# Designing a minibinder against a RimI-like acetylase

The target is the ribosomal protein S18 acetylase RimI-like enzyme.

Target sequence: MPGHKYLFRRATAEDADVIRELVHAAYAKWVNLIRREPLPTRTDYDQAVVAHQIDLLYDDDHLVALIEMIPAVDHLLIENVAVRPSVQGAGYGRLLMRHADLLAQSMALRGVCLYTNAKFTENIRFYRRLGFRVDREEPFLDGSLVHMSKAV

Starting binder sequence: MIFFIGKDKKGLNTFVVPEEDFEEFLEYLKKQFDSEEEFKEYLKNAKVYLDDGKPFPIYKNKR

Predicted complex (target, then binder):
């Protein structure tokens, strides 16, 4: 069989626990380093998996990442990207974003959009390398959110 | 790589396979359906792209 087969599988309600585990694993260093009490999570993955489009990425049957997307009027919004810590830096982030580009194209949307904290300059550089451009910056709490988009 | 976006009643799956393996992939996929009619309907509704976003035609006479 081909050694570089990937599968994006659309998650269903039955996947909520595995999504939660993957997201927690991807963010574990923040939990372990700065949190001393239960996380006040705003994301209920039992709800999110039904309300949003969450795709699970498998590399040869191993779940390695996910991408959470919300279709809007003319863009596909990237709500969350999580890559399992053991394989971060292996190019899965680019593959997730390429999948989003093609999915948006298949839905006849104009592009893909996202927003990120202005302080996360490495994230902004990553998205720029993928062809995203900054659309606007808005005040948010004690900082700002940078809105970015890419045409497909 | 070819991105094959397929949709059935269980949901949406996107297969990412090398171009050189695509015919073999289609034969493998065909075996997952109870009939050629169901497989043909699945292919009719599929969206298939090359890595750069160009559509990849799978139904034009390839033999």
């Amino acid at each position: 069989m081909p050694g570089h087969k990937y599968l994006f599988r659309r998650a269903t309600a039955e996947d909520a626990d595995v999504i939660r585990e993957l997201v927690h694993a991807a963010y574990a260093k923040w939990v372990n380093l700065i949190r001393r009490e239960p996380l006040p999570t705003r994301t209920d993955y039992d709800q999110a998996v039904v309300a949003h489009q969450i795709d699970l990425l498998y590399d040869d049957d191993h779940l390695v990442a996910l991408i959470e997307m919300i279709p809007a009027v003319d863009h596909l919004l990237i709500e969350n990207v999580a890559v399992r810590p053991s394989v971060q830096g292996a190019g899965y982030g680019r593959l997730l974003m390429r999948h989003a580009d093609l999915l948006a194209q298949s839905m006849a949307l104009r592009g893909v959009c996202l927003y990120t904290n202005a302080k996360f300059t490495e994230n902004i550089r990553f998205y720029r390398r993928l062809g995203f451009r900054v659309d606007r910056e808005e005040p948010f709490l004690d900082g700002s959110l940078v809105h970015m988009s890419k045409a497909v | 790589m070819i991105f094959f976006i397929g949709k059935d009643k269980k949901g949406l799956n996107t297969f990412v396979v090398p171009e050189e393996d695509f015919e073999e992939f289609l034969e493998y996929l065909k075996k997952q359906f109870d009939s050629e009619e169901e497989f043909k309907e699945y292919l009719k509704n599929a969206k298939v792209y090359l890595d750069d976003g160009k559509p990849f035609p799978i139904y034009k006479n390839k033999r």

Everything below, structures and outcomes alike, was computed from a model's view of the interface; nothing was measured in the laboratory.

## The first strand and the N-terminus

The first candidate was F3Q + F15Y. In the parent, the binder's F3, on its first strand, packed against L95, R98 and L102 of a target helix, while F15, on the second strand, lay against the target's L7. The F3Q + F15Y variant showed much poorer predicted binding, so the parent stayed. Q3 kept R98 and L102 but lost L95, and Y15 still met L7. A likely reason is that glutamine is polar where the target offers a largely greasy surface, though the pair was never separated.

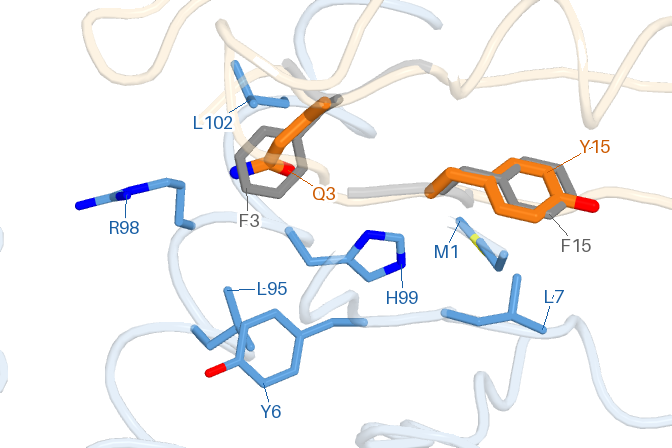
Close-up of F3Q + F15Y, with the old side chains in gray, the new ones in orange and target residues including L7, L95, R98 and L102 in blue. Each close-up shows one of several predicted models, with close polar atoms joined by dashes; only those that persist from model to model count as bonds in the text.

Next came V16I + L50F. The binder's V16, in the middle of the second strand, shared backbone hydrogen bonds with the target's Y6 and packed on Y6 and F8; L50, on the third strand, only grazed the target's L102. Under V16I + L50F, the predicted affinity hardly moved, and the parent was kept. I16 held all of the valine's contacts and added L95, F50 grazed L102 as before, and the binder's M1 let go of the target's Y6. Isoleucine is only slightly larger than valine and just as greasy, which probably explains why it was tolerated.

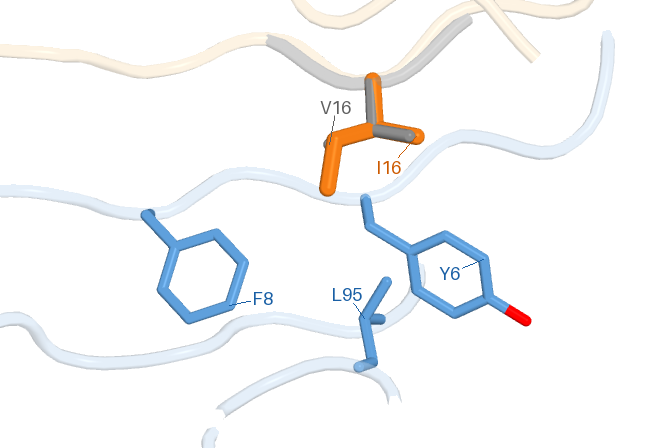
Close-up of V16I beside the target's Y6, F8 and L95.

The third candidate, F3L + G53Q, returned to F3 and its contacts with L95, R98 and L102. It also changed G53, in the loop after the third strand, whose backbone hydrogen-bonded to the target's Q105. Entry for the F3L + G53Q variant of this binder. Predicted verdict: badly impaired binder, parent retained. The model could not place either new residue with confidence, so there are no contacts to compare. Leucine is greasy but lacks phenylalanine's flat ring, which may matter here; the change at G53 could equally be to blame.

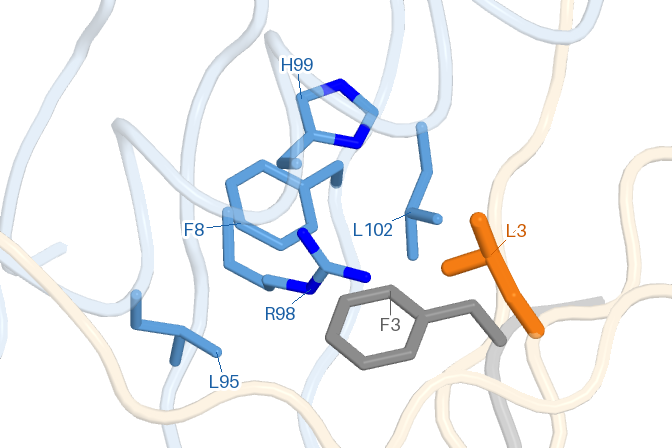
Close-up of F3L, laid onto the parent's pose, near the target's F8, L95, R98, H99 and L102.

In M1Q + G53K, the binder's first residue, which packed on the target's Y6, was changed along with G53 and its backbone hydrogen bond to Q105. From what the model says, M1Q + G53K likely diminishes binding by a wide margin, and the parent was unchanged. Again neither residue had a trustworthy position. One plausible reason is that glutamine, being polar, is a poorer partner for Y6's ring than methionine, but lysine at 53 is just as much a suspect.

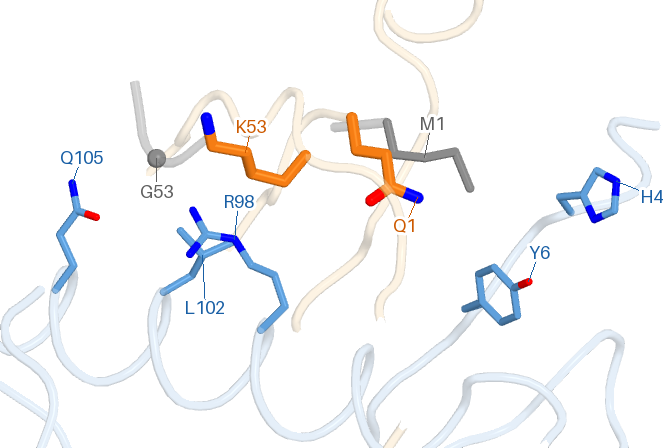
Close-up of M1Q + G53K, laid onto the parent's pose, near the target's H4, Y6, R98, L102 and Q105.

M1A + L50I again replaced the methionine on Y6, and also L50 with its glancing touch on L102. What happened to predicted binding with M1A + L50I is that it went down, though less steeply than in the previous candidate. The parent stood. A1 made no lasting contact with the target, while I50 brushed both R98 and L102. Alanine's side chain is probably too short to reach Y6.

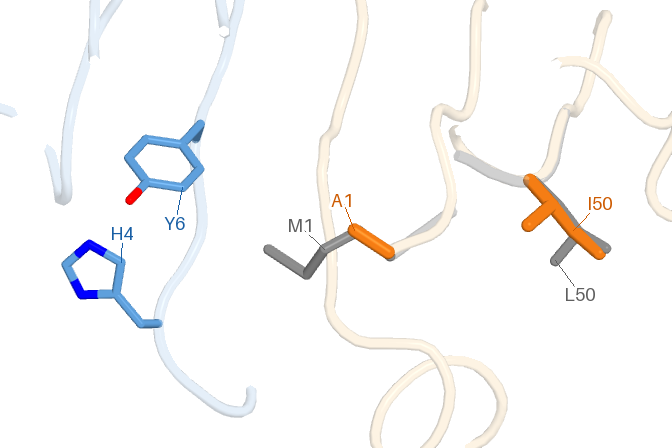
Close-up of M1A + L50I, with the target's H4 and Y6 drawn.

## The second strand and the first helix

L12M + D21E moved to the start of the second strand, where the binder's L12 paired with the target's R10 through backbone hydrogen bonds and packed on it. D21, on the binder's first helix, only grazed the target's P2. Under L12M + D21E, binding to the target was predicted to be better, and both substitutions were carried forward into a new parent. M12 kept the pairing with R10 and also reached L103, while E21 had no lasting contact. M1 lost its packing on Y6, so that contact was not essential to the gain. Methionine's longer, flexible side chain may account for the extra reach, though D21E cannot be ruled out as a contributor.

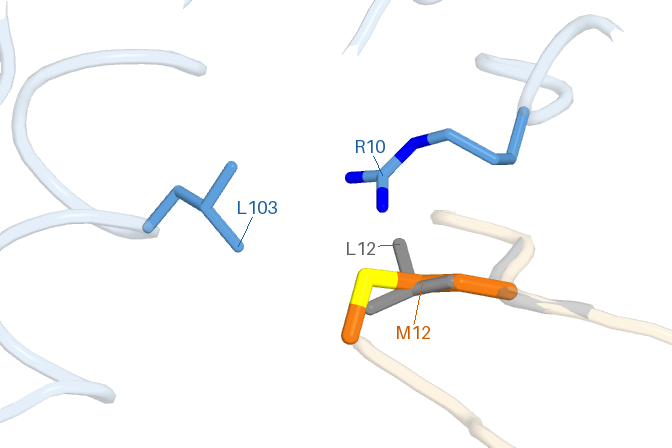
Close-up of L12M beside the target's R10 and L103.

V17R + F25N was tried on this new parent. The binder's V17, at the end of the second strand, packed on the target's H4, and F25, on the helix, packed on G3. The V17R + F25N variant showed essentially unchanged predicted binding, and the parent stayed. R17 packed on K5 and its side chain hydrogen-bonded to the backbone of Y6, whereas N25 touched nothing steadily. Elsewhere, M1 regained Y6, T14 hydrogen-bonded to H99 and Y28 met K5, while N13 lost L7. The likeliest reading is that gains and losses cancelled.

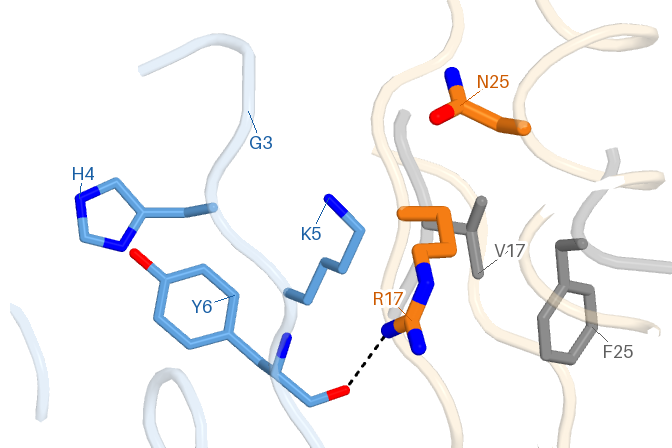
Close-up of V17R + F25N near the target's G3, H4, K5 and Y6.

In Y28F + D51K, the helix residue Y28 had no steady contact with the target, while D51, in the loop after the third strand, gave a backbone hydrogen bond to R98. Under Y28F + D51K, the predicted affinity moved sharply downward, leaving the parent in place. F28 still touched nothing and K51 kept its backbone hydrogen bond, but the whole binder shifted. Placing a positive lysine near the positive R98 is a possible cause.

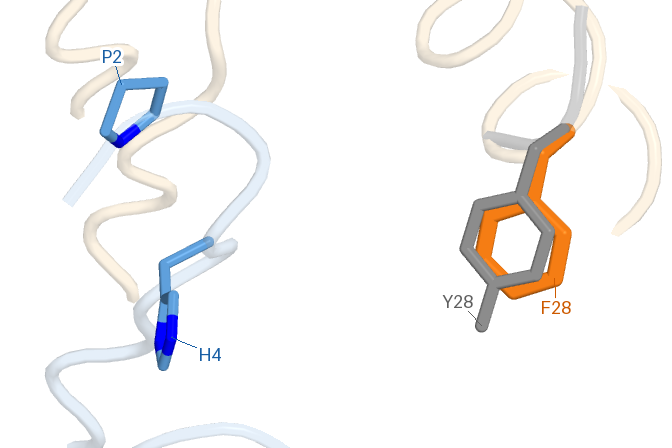
Close-up of Y28F, with the target's P2 and H4 drawn.

V16E + Y28E put an acid at each of two sites: V16, paired with the backbone of the target's K5 and Y6 and packed on Y6 and F8, and the contact-free Y28. Entry for the V16E + Y28E variant of this binder. Predicted verdict: severely impaired binder, no change of parent. Neither glutamate could be placed reliably. A charged side chain is a poor match for the greasy surface of Y6 and F8, which probably counts against V16E.

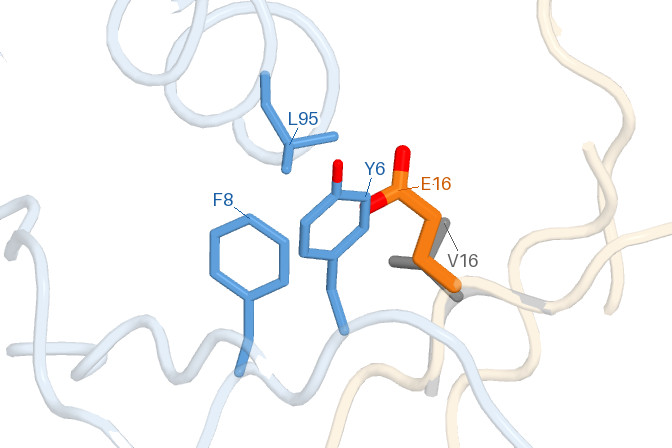
Close-up of V16E, laid onto the parent's pose, near the target's Y6, F8 and L95.

F25W + L50V enlarged the helix residue that packed on G3 and trimmed the one that grazed L102. From what the model says, F25W + L50V likely diminishes binding strongly, so the parent held. W25 still packed on G3, and V50 lost its faint touch. D51 exchanged its backbone hydrogen bond to R98 for a salt bridge with the same residue. These contacts do not explain so large a fall.

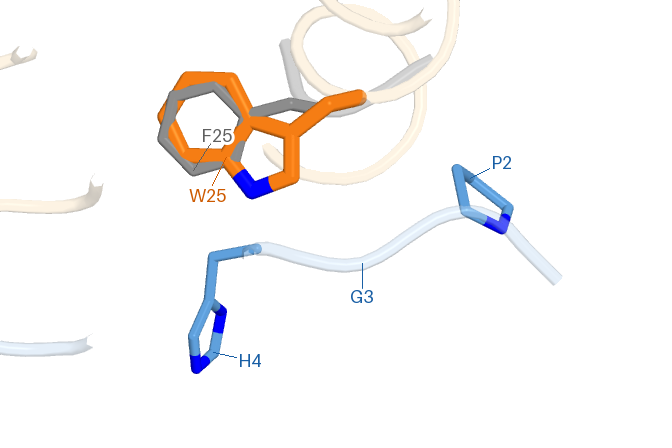
Close-up of F25W near the target's P2, G3 and H4.

## The third strand and its loop

K47L + Y49W changed two neighbors on the binder's third strand: K47, which packed on the target's S106, and Y49, which packed on L102, Q105 and S106. What happened to predicted binding with K47L + Y49W is that it went down a long way; the parent remained. The model gave neither new residue a dependable position. Leucine lacks lysine's charge and may suit the polar S106 less well, but the bulkier tryptophan may have contributed too.

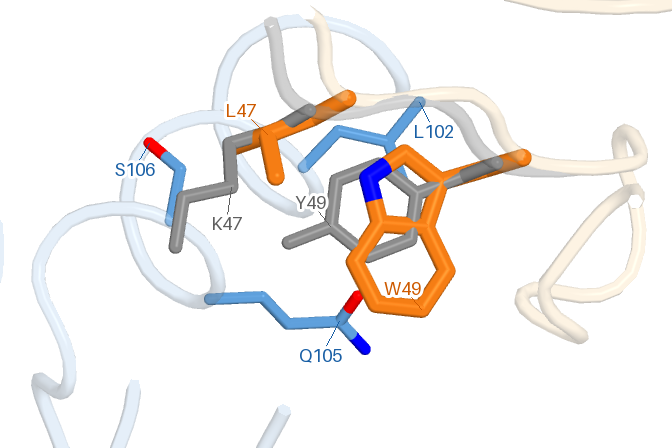
Close-up of K47L + Y49W near the target's L102, Q105 and S106.

M12V + G53E revisited M12, which was paired with R10 and packed on R10 and L103, and G53, with its backbone hydrogen bond to Q105. Under M12V + G53E, predicted binding was far worse, and the parent was kept. V12 merely skimmed F8, R10 and L103, and its backbone pairing was gone. E53 formed a salt bridge with the target's R94, and D51 swapped its backbone hydrogen bond to R98 for a salt bridge. The binder shifted, with N13 losing L7 and Y49 losing S106, though M1 regained Y6. Valine is shorter than methionine, which may explain the weak contacts at 12, but not the whole result.

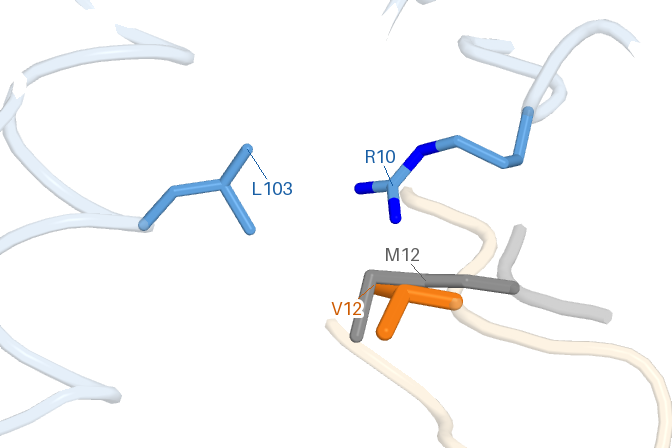
Close-up of M12V beside the target's R10 and L103.

F15L + K47A paired the second and third strands. In the parent, F15 packed on H4 and L7, and K47 on S106. The F15L + K47A variant showed poorer predicted binding, a plain rather than drastic loss, and the parent stayed. L15 kept both its partners, while A47 scarcely met S106. Y49's side chain gained a hydrogen bond to the backbone of S106, and N13 lost L7. Alanine's short side chain probably cost the contact at 47.

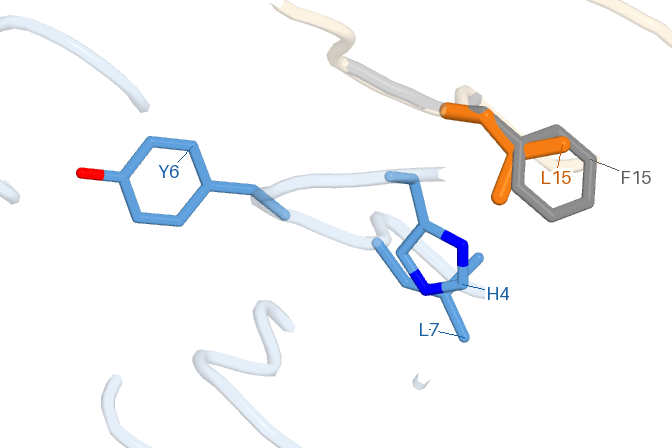
Close-up of F15L near the target's H4, Y6 and L7.

Y28W + Y49H changed the contact-free helix residue and Y49, with its packing on L102, Q105 and S106. Under Y28W + Y49H, the predicted affinity moved far downward, and the parent survived. W28 now packed on the target's M1 and P2, but H49 kept only L102. The binder shifted: its M1 met Y6, E24 met P2 and F25 met the target's M1, while F3 lost L95, I5 lost L103 and M12 lost its pairing with R10. Histidine is smaller than tyrosine and may cover less of the helix, though the tryptophan may have driven the shift.

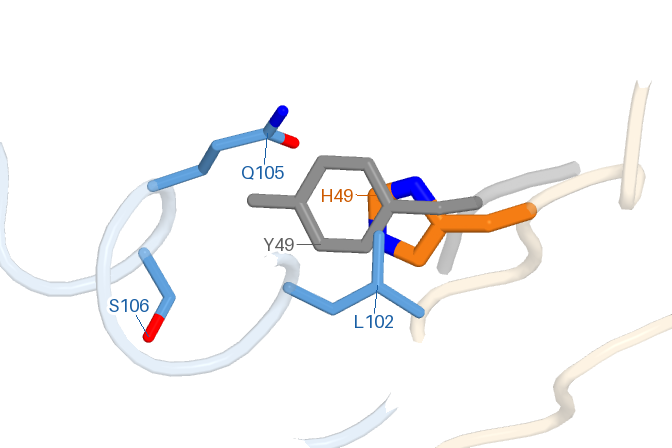
Close-up of Y49H near the target's L102, Q105 and S106.

N13E + G53Q changed N13, which packed on L7 from the second strand, and G53, with its backbone hydrogen bond to Q105. Entry for the N13E + G53Q variant of this binder. Predicted verdict: heavily impaired binder, parent unchanged. E13 still packed on L7. Q53 packed on and hydrogen-bonded to R94, F56 joined it there, and D51 packed on R98 and formed a salt bridge with it. In the shifted pose, however, Y49 lost S106 and D51 lost its backbone hydrogen bond. Glutamine's bulk at a glycine position may have disturbed the loop.

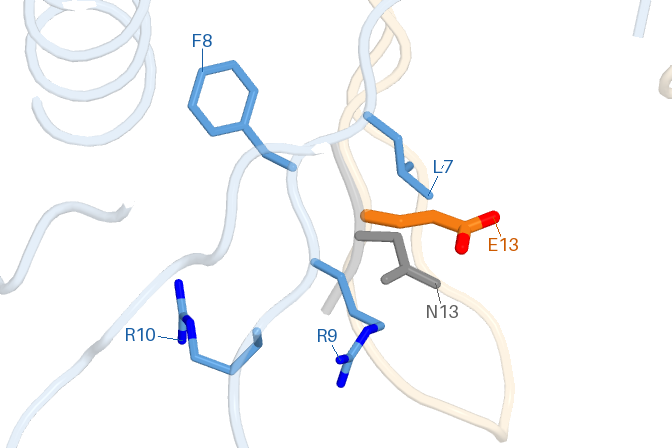
Close-up of N13E near the target's L7, F8, R9 and R10.

## The second strand against the target's edge

M1Y + V16M changed M1, which packed on the target's K5 in this parent, and V16, paired with K5 and Y6 and packed on Y6 and F8. From what the model says, M1Y + V16M likely diminishes binding greatly, so the parent stood. Y1 packed on Y6. M16 kept its backbone bonding to Y6 but lost that to K5, and traded F8 for L95, while F3 lost L95. The longer methionine may have crowded F3 off that leucine.

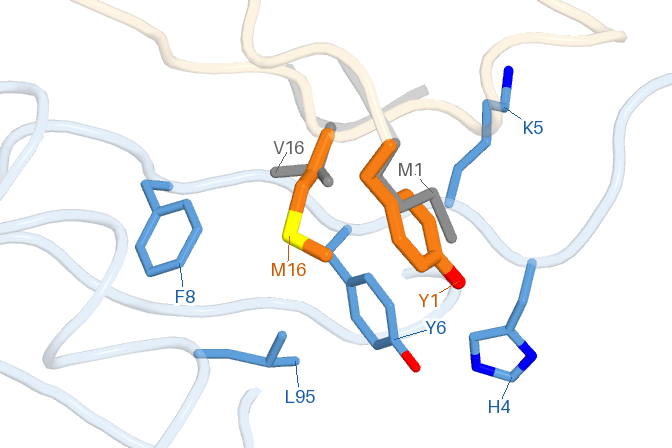
Close-up of M1Y + V16M near the target's H4, K5, Y6, F8 and L95.

T14V + F15L changed T14, paired with F8 through the backbone and packed on F8 and H99, and F15, packed on H4 and L7. What happened to predicted binding with T14V + F15L is that it dropped steeply, and the parent was kept. Neither residue could be placed with confidence. Valine is close to threonine in size but has no hydroxyl, so lost polarity near H99 is one possible cause.

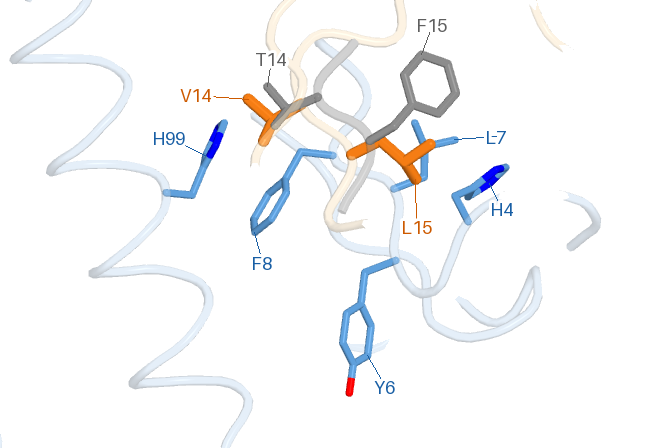
Close-up of T14V + F15L, laid onto the parent's pose, near the target's H4, Y6, L7, F8 and H99.

F4L + F15H changed F4, on the first strand with no steady target contact, and F15, on H4 and L7. Under F4L + F15H, binding to the target was predicted to be better, and both substitutions were adopted. L4 still touched nothing, and H15 kept L7 but not H4. M1 packed on Y6, V17 on K5 and P18 on G3, while N13 lost L7. Histidine keeps an aromatic ring against L7 while being more polar than phenylalanine, which may suit this exposed edge; F4L may also have helped.

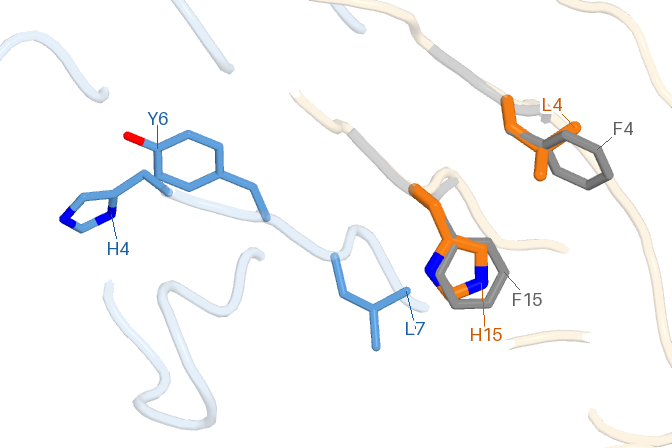
Close-up of F4L + F15H near the target's H4, Y6 and L7.

This last candidate was the best of the series, predicted to bind better than the starting design. It carries L12M, D21E, F4L and F15H.

Final binder sequence: MIFLIGKDKKGMNTHVVPEEEFEEFLEYLKKQFDSEEEFKEYLKNAKVYLDDGKPFPIYKNKR

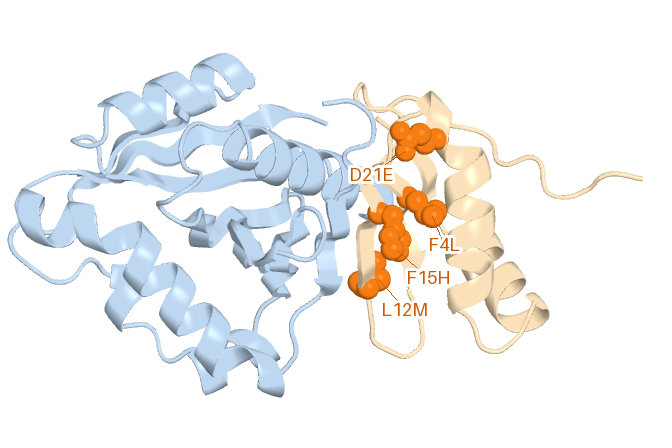
The whole final complex, with the target in pale blue, the binder in pale orange and the side chains that differ from the start as orange spheres.

## What this target wants from a binder

The predictions favor a binder that pairs its second strand with the target's Y6 to R10 strand and lays greasy and aromatic side chains on the L95 to S106 helix. Because substitutions came in pairs, most of these lessons are tentative.

On the helix side, keep phenylalanine at 3: both glutamine and leucine appeared in much worse pairs. Keep tyrosine at 49 and lysine at 47, since every pair that replaced either one lost ground.

On the strand side, position 16 wants a compact greasy residue. Valine and isoleucine served about equally, while glutamate and methionine featured in steep losses. Position 12 favors methionine over leucine, with valine in a failed pair. Threonine at 14 is the safe choice, its one replacement having come with a large loss. At 15, histidine was in the best design, while leucine was in two losing pairs.

In the loop, leave G53 alone: glutamine, lysine and glutamate all came with large losses. Avoid trading D51's backbone hydrogen bond to R98 for a salt bridge, because all three candidates that did so fell far, even when they also gained contacts with R94.

At the edges, methionine at 1 looks preferable to glutamine, alanine or tyrosine, although its contact with Y6 came and went without deciding the outcome. Y28 deserves caution: phenylalanine, glutamate and tryptophan there all belonged to much worse pairs, and its lack of steady contact leaves the reason open.